# Nanobody mutations against a Bacillota dTTP/UTP pyrophosphatase

Target, dTTP/UTP pyrophosphatase: MTDNIKTNSKTADVILASASPRRRELLEQIGVKFRICVSDADESCDIKKPDELVRFLSEKKAESVFTENPESIVIAADTVVYLEGEGIMGKPKDDADAYRMISKLSGKVNEVYTGVTVADKDGKETFAVKTEVHFKKLSEEEIREYVSSGECSDKAGAYAIQGRACVFIEKIVGDYFNVVGLPLSPLYDILKKKGVPFWASTI

Starting nanobody (both chains numbered sequentially): QVQLQESGGGLVQAGGSLRLSCAASGNTFDDYLTGWYRQAPGKEREFVAAILSDGYQFYADSVKGRFTISRDNAKNTVYLQMNSLKPEDTAVYYCASDLFDYWGQGTQVTVSS

Folding the sequences together gives this model.
Amino acid sequence: MTDNIKTNSKTADVILASASPRRRELLEQIGVKFRICVSDADESCDIKKPDELVRFLSEKKAESVFTENPESIVIAADTVVYLEGEGIMGKPKDDADAYRMISKLSGKVNEVYTGVTVADKDGKETFAVKTEVHFKKLSEEEIREYVSSGECSDKAGAYAIQGRACVFIEKIVGDYFNVVGLPLSPLYDILKKKGVPFWASTI
Amino acid sequence: QVQLQESGGGLVQAGGSLRLSCAASGNTFDDYLTGWYRQAPGKEREFVAAILSDGYQFYADSVKGRFTISRDNAKNTVYLQMNSLKPEDTAVYYCASDLFDYWGQGTQVTVSS
């Protein structure tokens, strides 16, 4: 039975509403054809619970892009790092802030939350995924070297597990792709229901 | 538990110098990042400079070469030497310590042209 190739892809217009190179690479990894269209929606809000925040922001991004692309399937995501006692840790404002963030994460367990919204003509579907990330205790020199690498500046919590920070992480409990920025397993289930092809890997 | 007192602010003409001091008191203040932020009217608070307990220094690009941060551990004091001051350096300067968990009340720096 070799005729399982999906043929509905000619009508699927999939948009990734994210400028993140990491999310683009992840979606490419599972063989989805898509284009990028980035939201400029205002992301300010007072939500303090990380799962609620990433759901809300992913919805806002998806709705903004979907409004301009009502015939498309829009994927949006938002990722935060949460640390007990510190709260939600966004992107560092500068290298000193990156040093502060990594120093606070050192030797502790942080939680990475990614919210994902898929919007199309039938409505929207939103979920959030939590993953624990266990940091080794780091020396000040290790933190300074990492911050000076330039890797921190566009990352929640000032680190990227896919990059050089991988050597600081003892283990994770949960979904690795969630920590990178796009939890592929539950996203796949939604896209599959919508008929998005995955296995047509040529071109 | 850490209290910060800034001093050394004031009015200075462009091209002049000021030295700000941040004295810390309390018994939990030790090996962390201490530094300076500033806020001009109508603008967001912005990073200026910071120093670690071992003397490693961070600077904003806008102040590199003009400002020098230093630390006197015996006095529990961090200094900001501001040279070649410009009108755009006018702001309230805040000291922050212990990975920026504690903030002072600020000291005004005004640079006239």

All structures and binding outcomes here are predictions, with no experimental measurements behind them.

## L52Y

With L52Y in place, the target is predicted to be engaged far worse than by the parent, the best design so far (here, the starting nanobody). The binder's L52, in CDR2, packs against target Y99, but the mutant has no reliable placement. A rigid aromatic ring may not fit where leucine does.

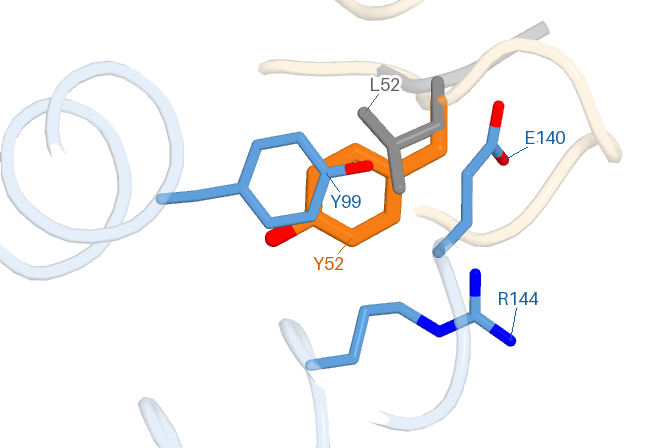
L52Y near target Y99, E140 and R144, with the old side chain gray, the new one orange and target residues blue. Each close-up shows one of several predicted models, with close polar atoms joined by dashes; the text follows the consensus of the predictions, so the two can differ.

## L99Y

Trying L99Y sharply lowers modelled binding. In CDR3, L99 rests against R100, S103 and K104 on a target helix, and no convincing complex forms with tyrosine. Leucine probably suits the nonpolar stems of those arginine and lysine side chains better than a longer ring does.

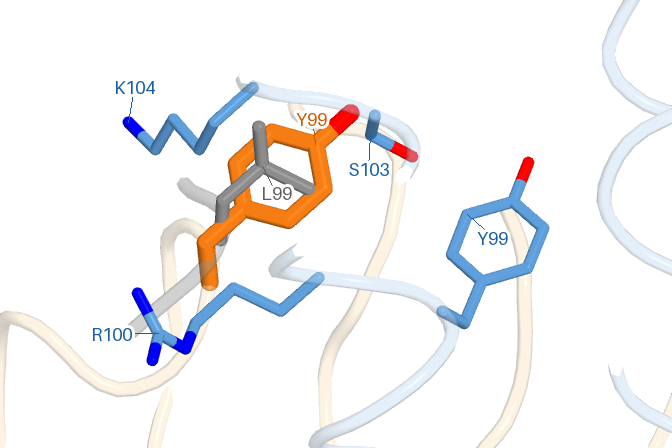
L99Y beside target Y99, R100, S103 and K104.

## L52R/Y56P/D101T

L52R/Y56P/D101T, compared with the parent, is predicted to reduce affinity greatly. In the parent, L52 packs on target Y99, Y56 (CDR2) on target R144, and D101 (CDR3) forms a salt bridge with target K104. The candidate's position is uncertain, and any of the three mutations could be responsible.

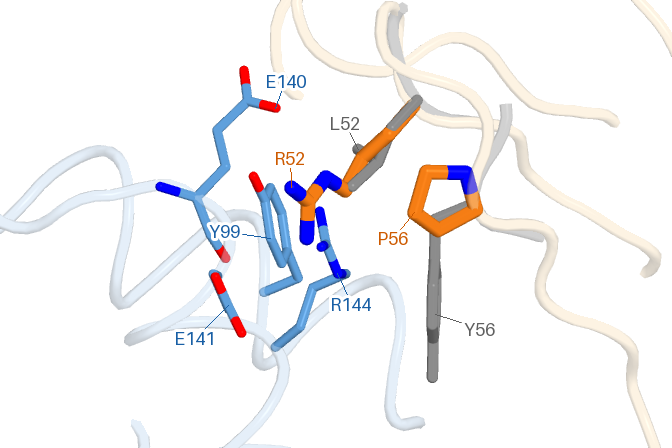
L52R and Y56P, overlaid on the parent's pose, near target Y99, E140 and R144.

## D54S

The D54S variant is a keeper, predicted to bind better, and becomes the parent. D54 in CDR2 forms a salt bridge with target R144 but lies close to the like-charged target E140. Serine hydrogen-bonds to E140 instead, so relieving the repulsion apparently outweighs losing the bridge. The binder's L52 also gains contact with E140, while its L33 leaves target A96.

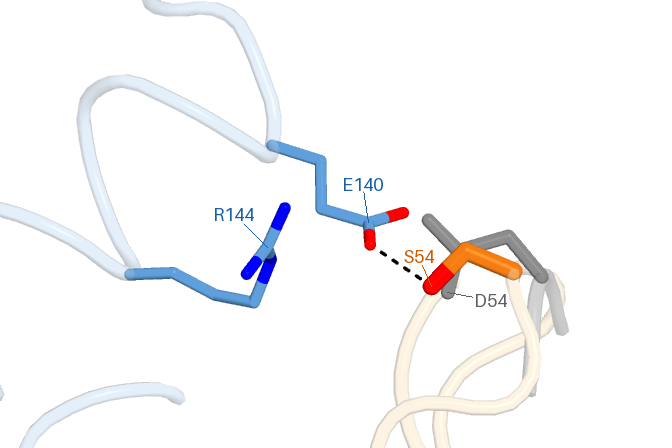
D54S with target E140 and R144.

## L33W

With L33W in place, modelled engagement is far weaker than the parent's. L33 in CDR1 now leans on target R100, and the tryptophan candidate finds no dependable binding mode. The indole is plausibly too bulky here.

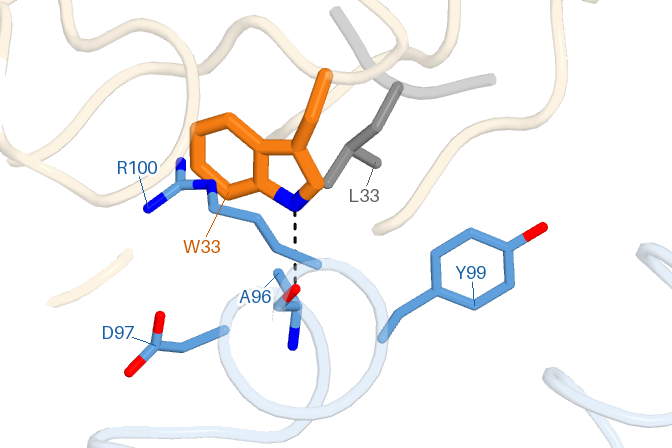
L33W near target A96, D97, Y99 and R100.

## D30S/Y32S/L33G

Trying D30S/Y32S/L33G in CDR1 brings a steep drop in computed binding. D30 has no stable target contact, Y32 only grazes target Y99, and L33 packs on target R100. The candidate cannot be placed with confidence. Losing the leucine side chain is a plausible cause, though it is not isolated.

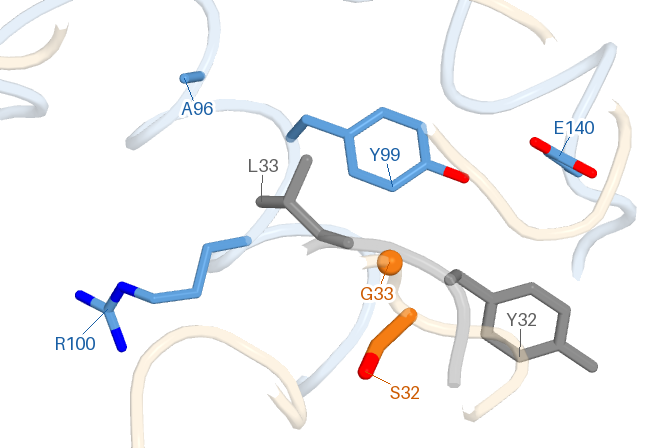
L33G and Y32S near target A96, Y99, R100 and E140.

## S54R/Y56D

S54R/Y56D is predicted to weaken affinity severely. The parent's S54 hydrogen-bonds to target E140 and its Y56 lies against target R144. The new charges look complementary to those partners, yet no credible complex emerges. Charge matching alone seems unable to replace the original fit.

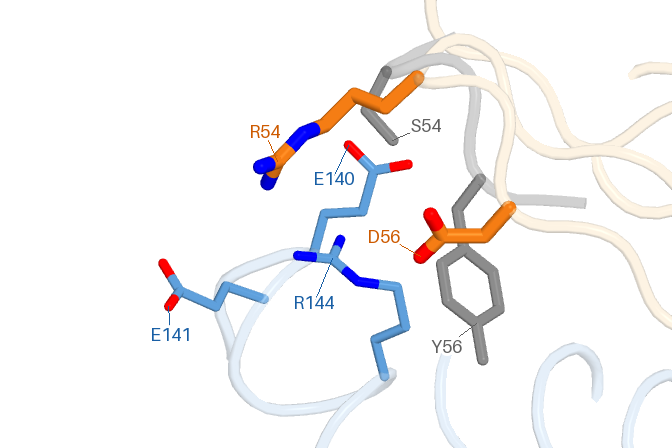
Y56D and S54R near target E140, E141 and R144.

## F58N

The F58N variant is dropped, with far worse predicted binding. F58 in CDR2 covers D95, A96 and Y99 on the target helix; with asparagine, the binding geometry is unresolved. A small polar amide probably cannot replace that broad nonpolar face.

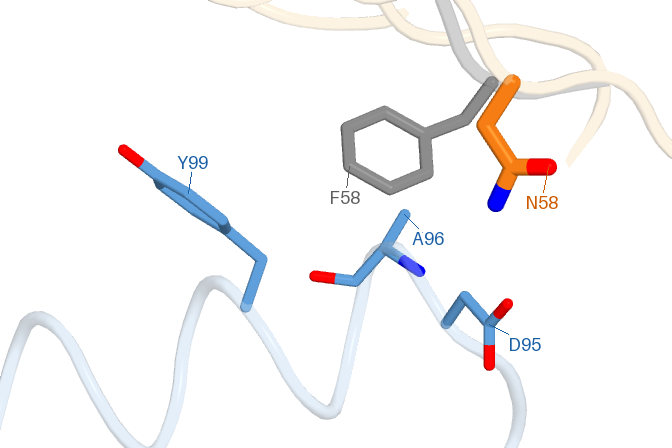
F58N, overlaid on the parent's pose, near target D95, A96 and Y99.

## L52D/S53P/Y56R

With L52D/S53P/Y56R in place, the target is engaged far worse in the model. In the parent's CDR2, L52 touches target Y99, E140 and R144, S53 brushes E140, and Y56 packs on R144. The candidate has no well-defined pose. Aspartate near E140 and arginine near R144 could both be repelled, and proline may distort the loop.

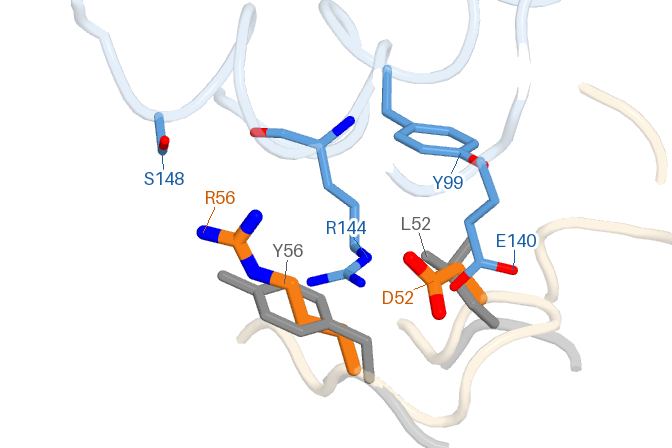
L52D and Y56R, overlaid on the parent's pose, near target Y99, E140, R144 and S148.

## L33M/L52I/F100T

Trying L33M/L52I/F100T raises modelled binding, and all three mutations carry forward. M33 and T100 (CDR3) pack on target R100, as their predecessors do. I52 keeps target Y99, though here without leucine's contacts to target E140 and R144. The binder's S53 gains a hydrogen bond to E140, and S54 adds a backbone one. A better-seated CDR2 may explain the gain, but no single mutation can be credited.

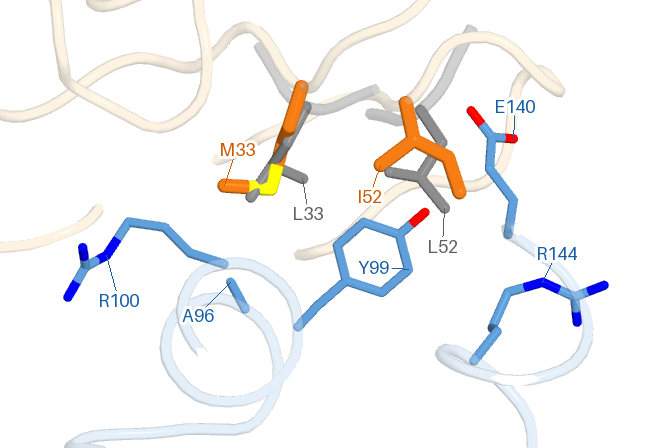
L52I and L33M with target A96, Y99, R100, E140 and R144.

## S53P

S53P, compared with the parent, is predicted to cut affinity sharply. Proline loses serine's hydrogen bond to target E140, and the backbone bond from the binder's S54 goes too. The binder's L99 slips from target S103 and K104 toward A96. New contacts, binder M33 with target A96 and binder D98 in a salt bridge with target K104, do not compensate. Lacking both a hydroxyl and a backbone NH, proline likely unseats the loop.

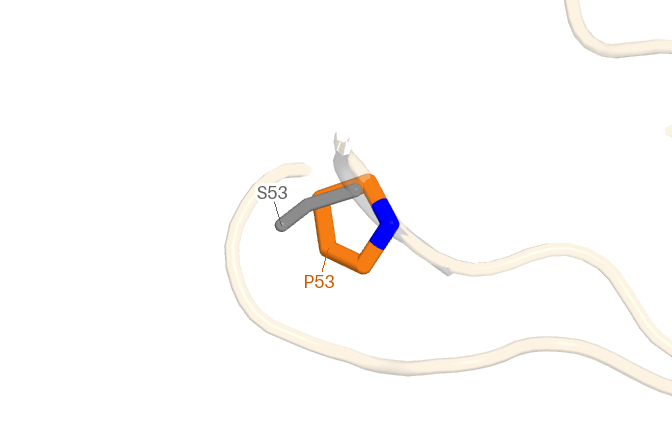
S53P, with the parent overlaid on the new pose and no target residue close enough to draw.

## Y56T/F58W/T100E

The Y56T/F58W/T100E variant is set aside, as it is expected to bind worse. T56 still touches target R144, W58 keeps target D95, A96 and Y99, and the binder's M33 gains A96. E100 packs and forms a salt bridge with target R100 but sits near the target's acidic D97. That repulsion, or the smaller side chain at 56, may account for the loss.

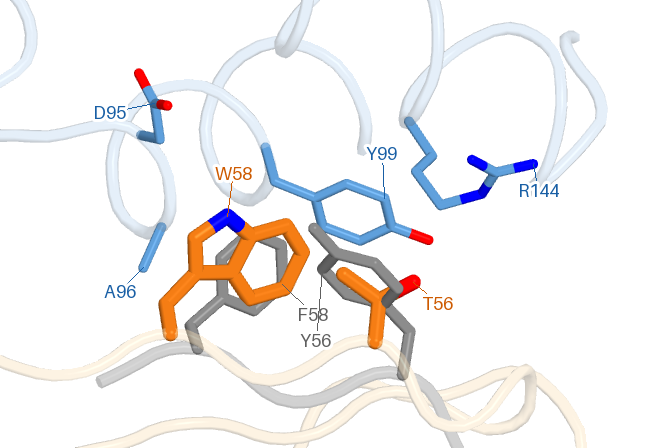
F58W and Y56T with target D95, A96, Y99 and R144.

## F29V/Y32S

With F29V/Y32S in place, predicted engagement improves, making this the new parent. Neither CDR1 position holds a steady target contact before or after, and the binder's S53 loses a hydrogen bond to target E140. The contacts do not explain the gain; an indirect effect on loop shape is possible.

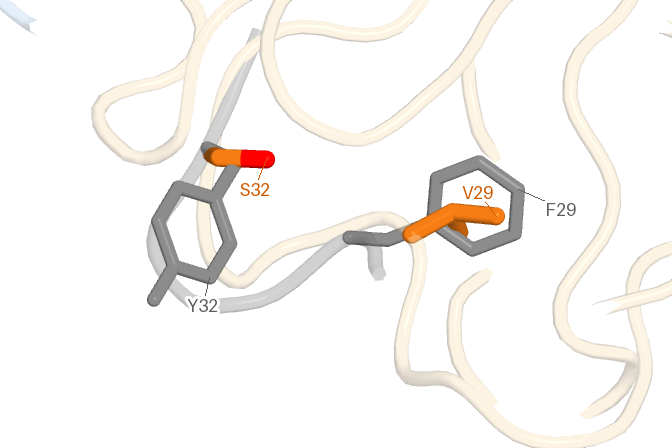
Y32S and F29V, with no target residue close enough to draw.

## Y56G

Trying Y56G lowers computed binding. Tyrosine packs against target R144, whereas glycine hardly reaches it, and new contact between binder M33 and target Y99 does not make up the difference. An aromatic face probably suits arginine's flat, charged end.

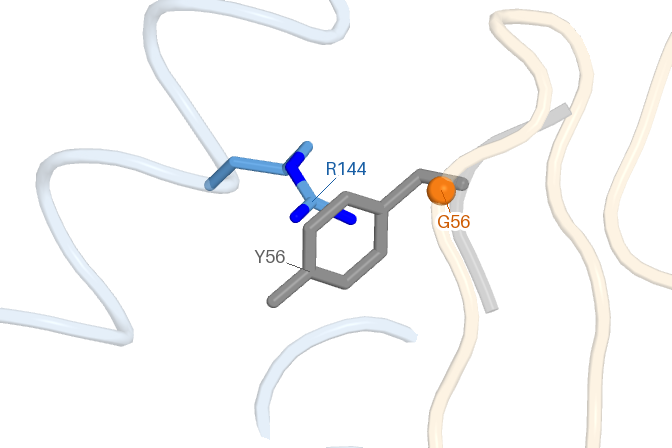
Y56G beside target R144.

## F58W

F58W, compared with the parent, is predicted to leave affinity about the same, so F58 stays. Both rings cover target D95, A96 and Y99, although the binder's I52 loses a contact it has with target R144 in this parent. The site seems to accept either aromatic, which suggests that the loss with Y56T/F58W/T100E involves the other mutations.

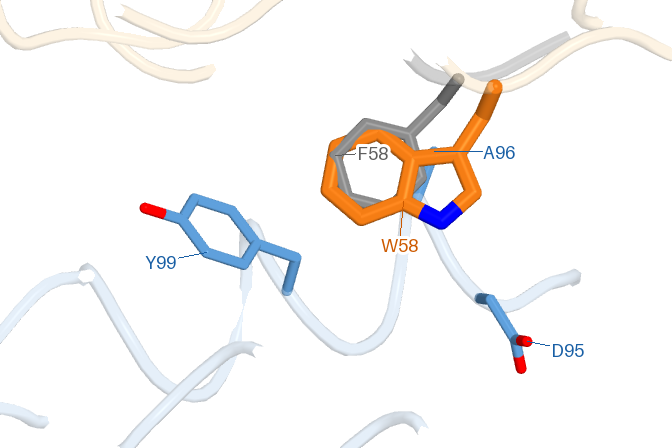
F58W against target D95, A96 and Y99.

## F58V/L99E/T100W

The F58V/L99E/T100W variant is discarded, with much weaker modelled binding. It shrinks the group covering target D95, A96 and Y99, puts a charge where leucine meets target R100, S103 and K104, and adds bulk beside R100. No trustworthy pose results, and these effects cannot be separated.

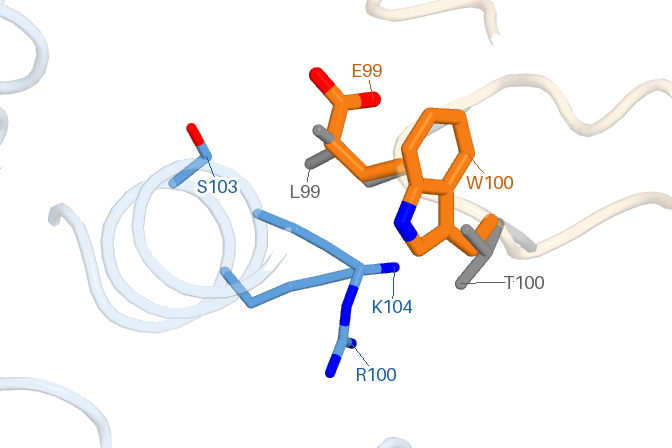
L99E and T100W near target R100, S103 and K104.

## I52W

With I52W in place, the target is predicted to be held far less well. I52 nestles among target Y99, E140 and R144, while the tryptophan candidate has no settled placement. Together with L52Y, this suggests too little room for a large ring.

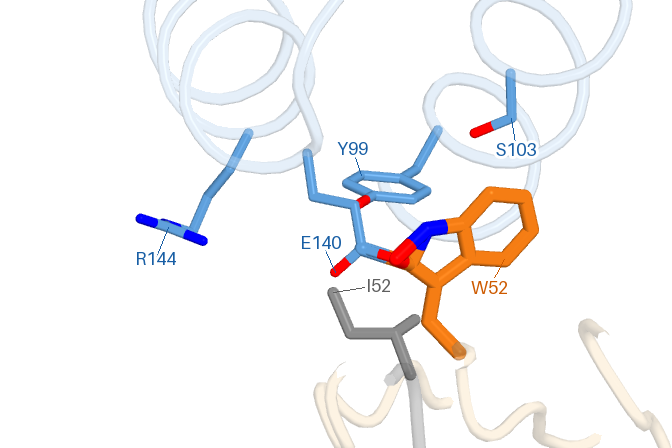
I52W near target Y99, S103, E140 and R144.

## I52W/S53K/F58K

Trying I52W/S53K/F58K lowers modelled binding drastically. The parent's I52 packs on target Y99, E140 and R144, its S53 makes a backbone hydrogen bond to E140, and its F58 covers target D95, A96 and Y99. The candidate docks without certainty. I52W alone is already very damaging, so little can be inferred about the lysines.

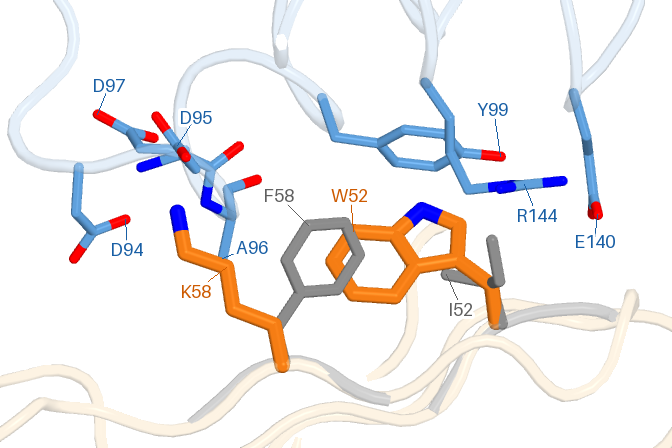
I52W and F58K, overlaid on the parent's pose, near target D95, A96, Y99, E140 and R144.

## What the predictions favor

The best design carries F29V/Y32S/L33M/L52I/D54S/F100T. It is predicted to bind far better than the start, with a confidently modelled interface.

Final nanobody: QVQLQESGGGLVQAGGSLRLSCAASGNTVDDSMTGWYRQAPGKEREFVAAIISSGYQFYADSVKGRFTISRDNAKNTVYLQMNSLKPEDTAVYYCASDLTDYWGQGTQVTVSS

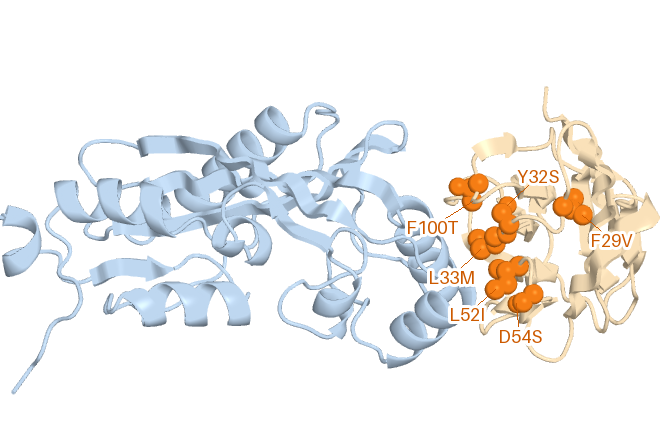
The final complex, with the target pale blue, the binder pale orange and side chains that differ from the start as orange spheres.

Against the target helix running from D95 to K104, the predictions favor well-fitted nonpolar groups: an aromatic at binder position 58, leucine or isoleucine at 52, leucine at 99, and leucine or methionine at 33. The binder's framework F47 also packs on target A96, and its T100 on target R100. Its D101 pairs with target K104 despite lying near target E86, though that bridge is never tested alone.

At target E140 and R144, the models favor small, neutral hydrogen-bonding residues at binder positions 53 and 54, with tyrosine at 56 against the arginine. The serines at 53 and 54 both bond to E140 through their backbones, and S54 also uses its side chain. The binder's V29 and S32 help as a pair, without steady target contact.

The predictions argue against large rings at binder positions 33, 52 and 99, proline at 53, glycine at 56 and a small polar residue at 58. They also discourage an acid at 54, where a salt bridge comes with a like-charged neighbor.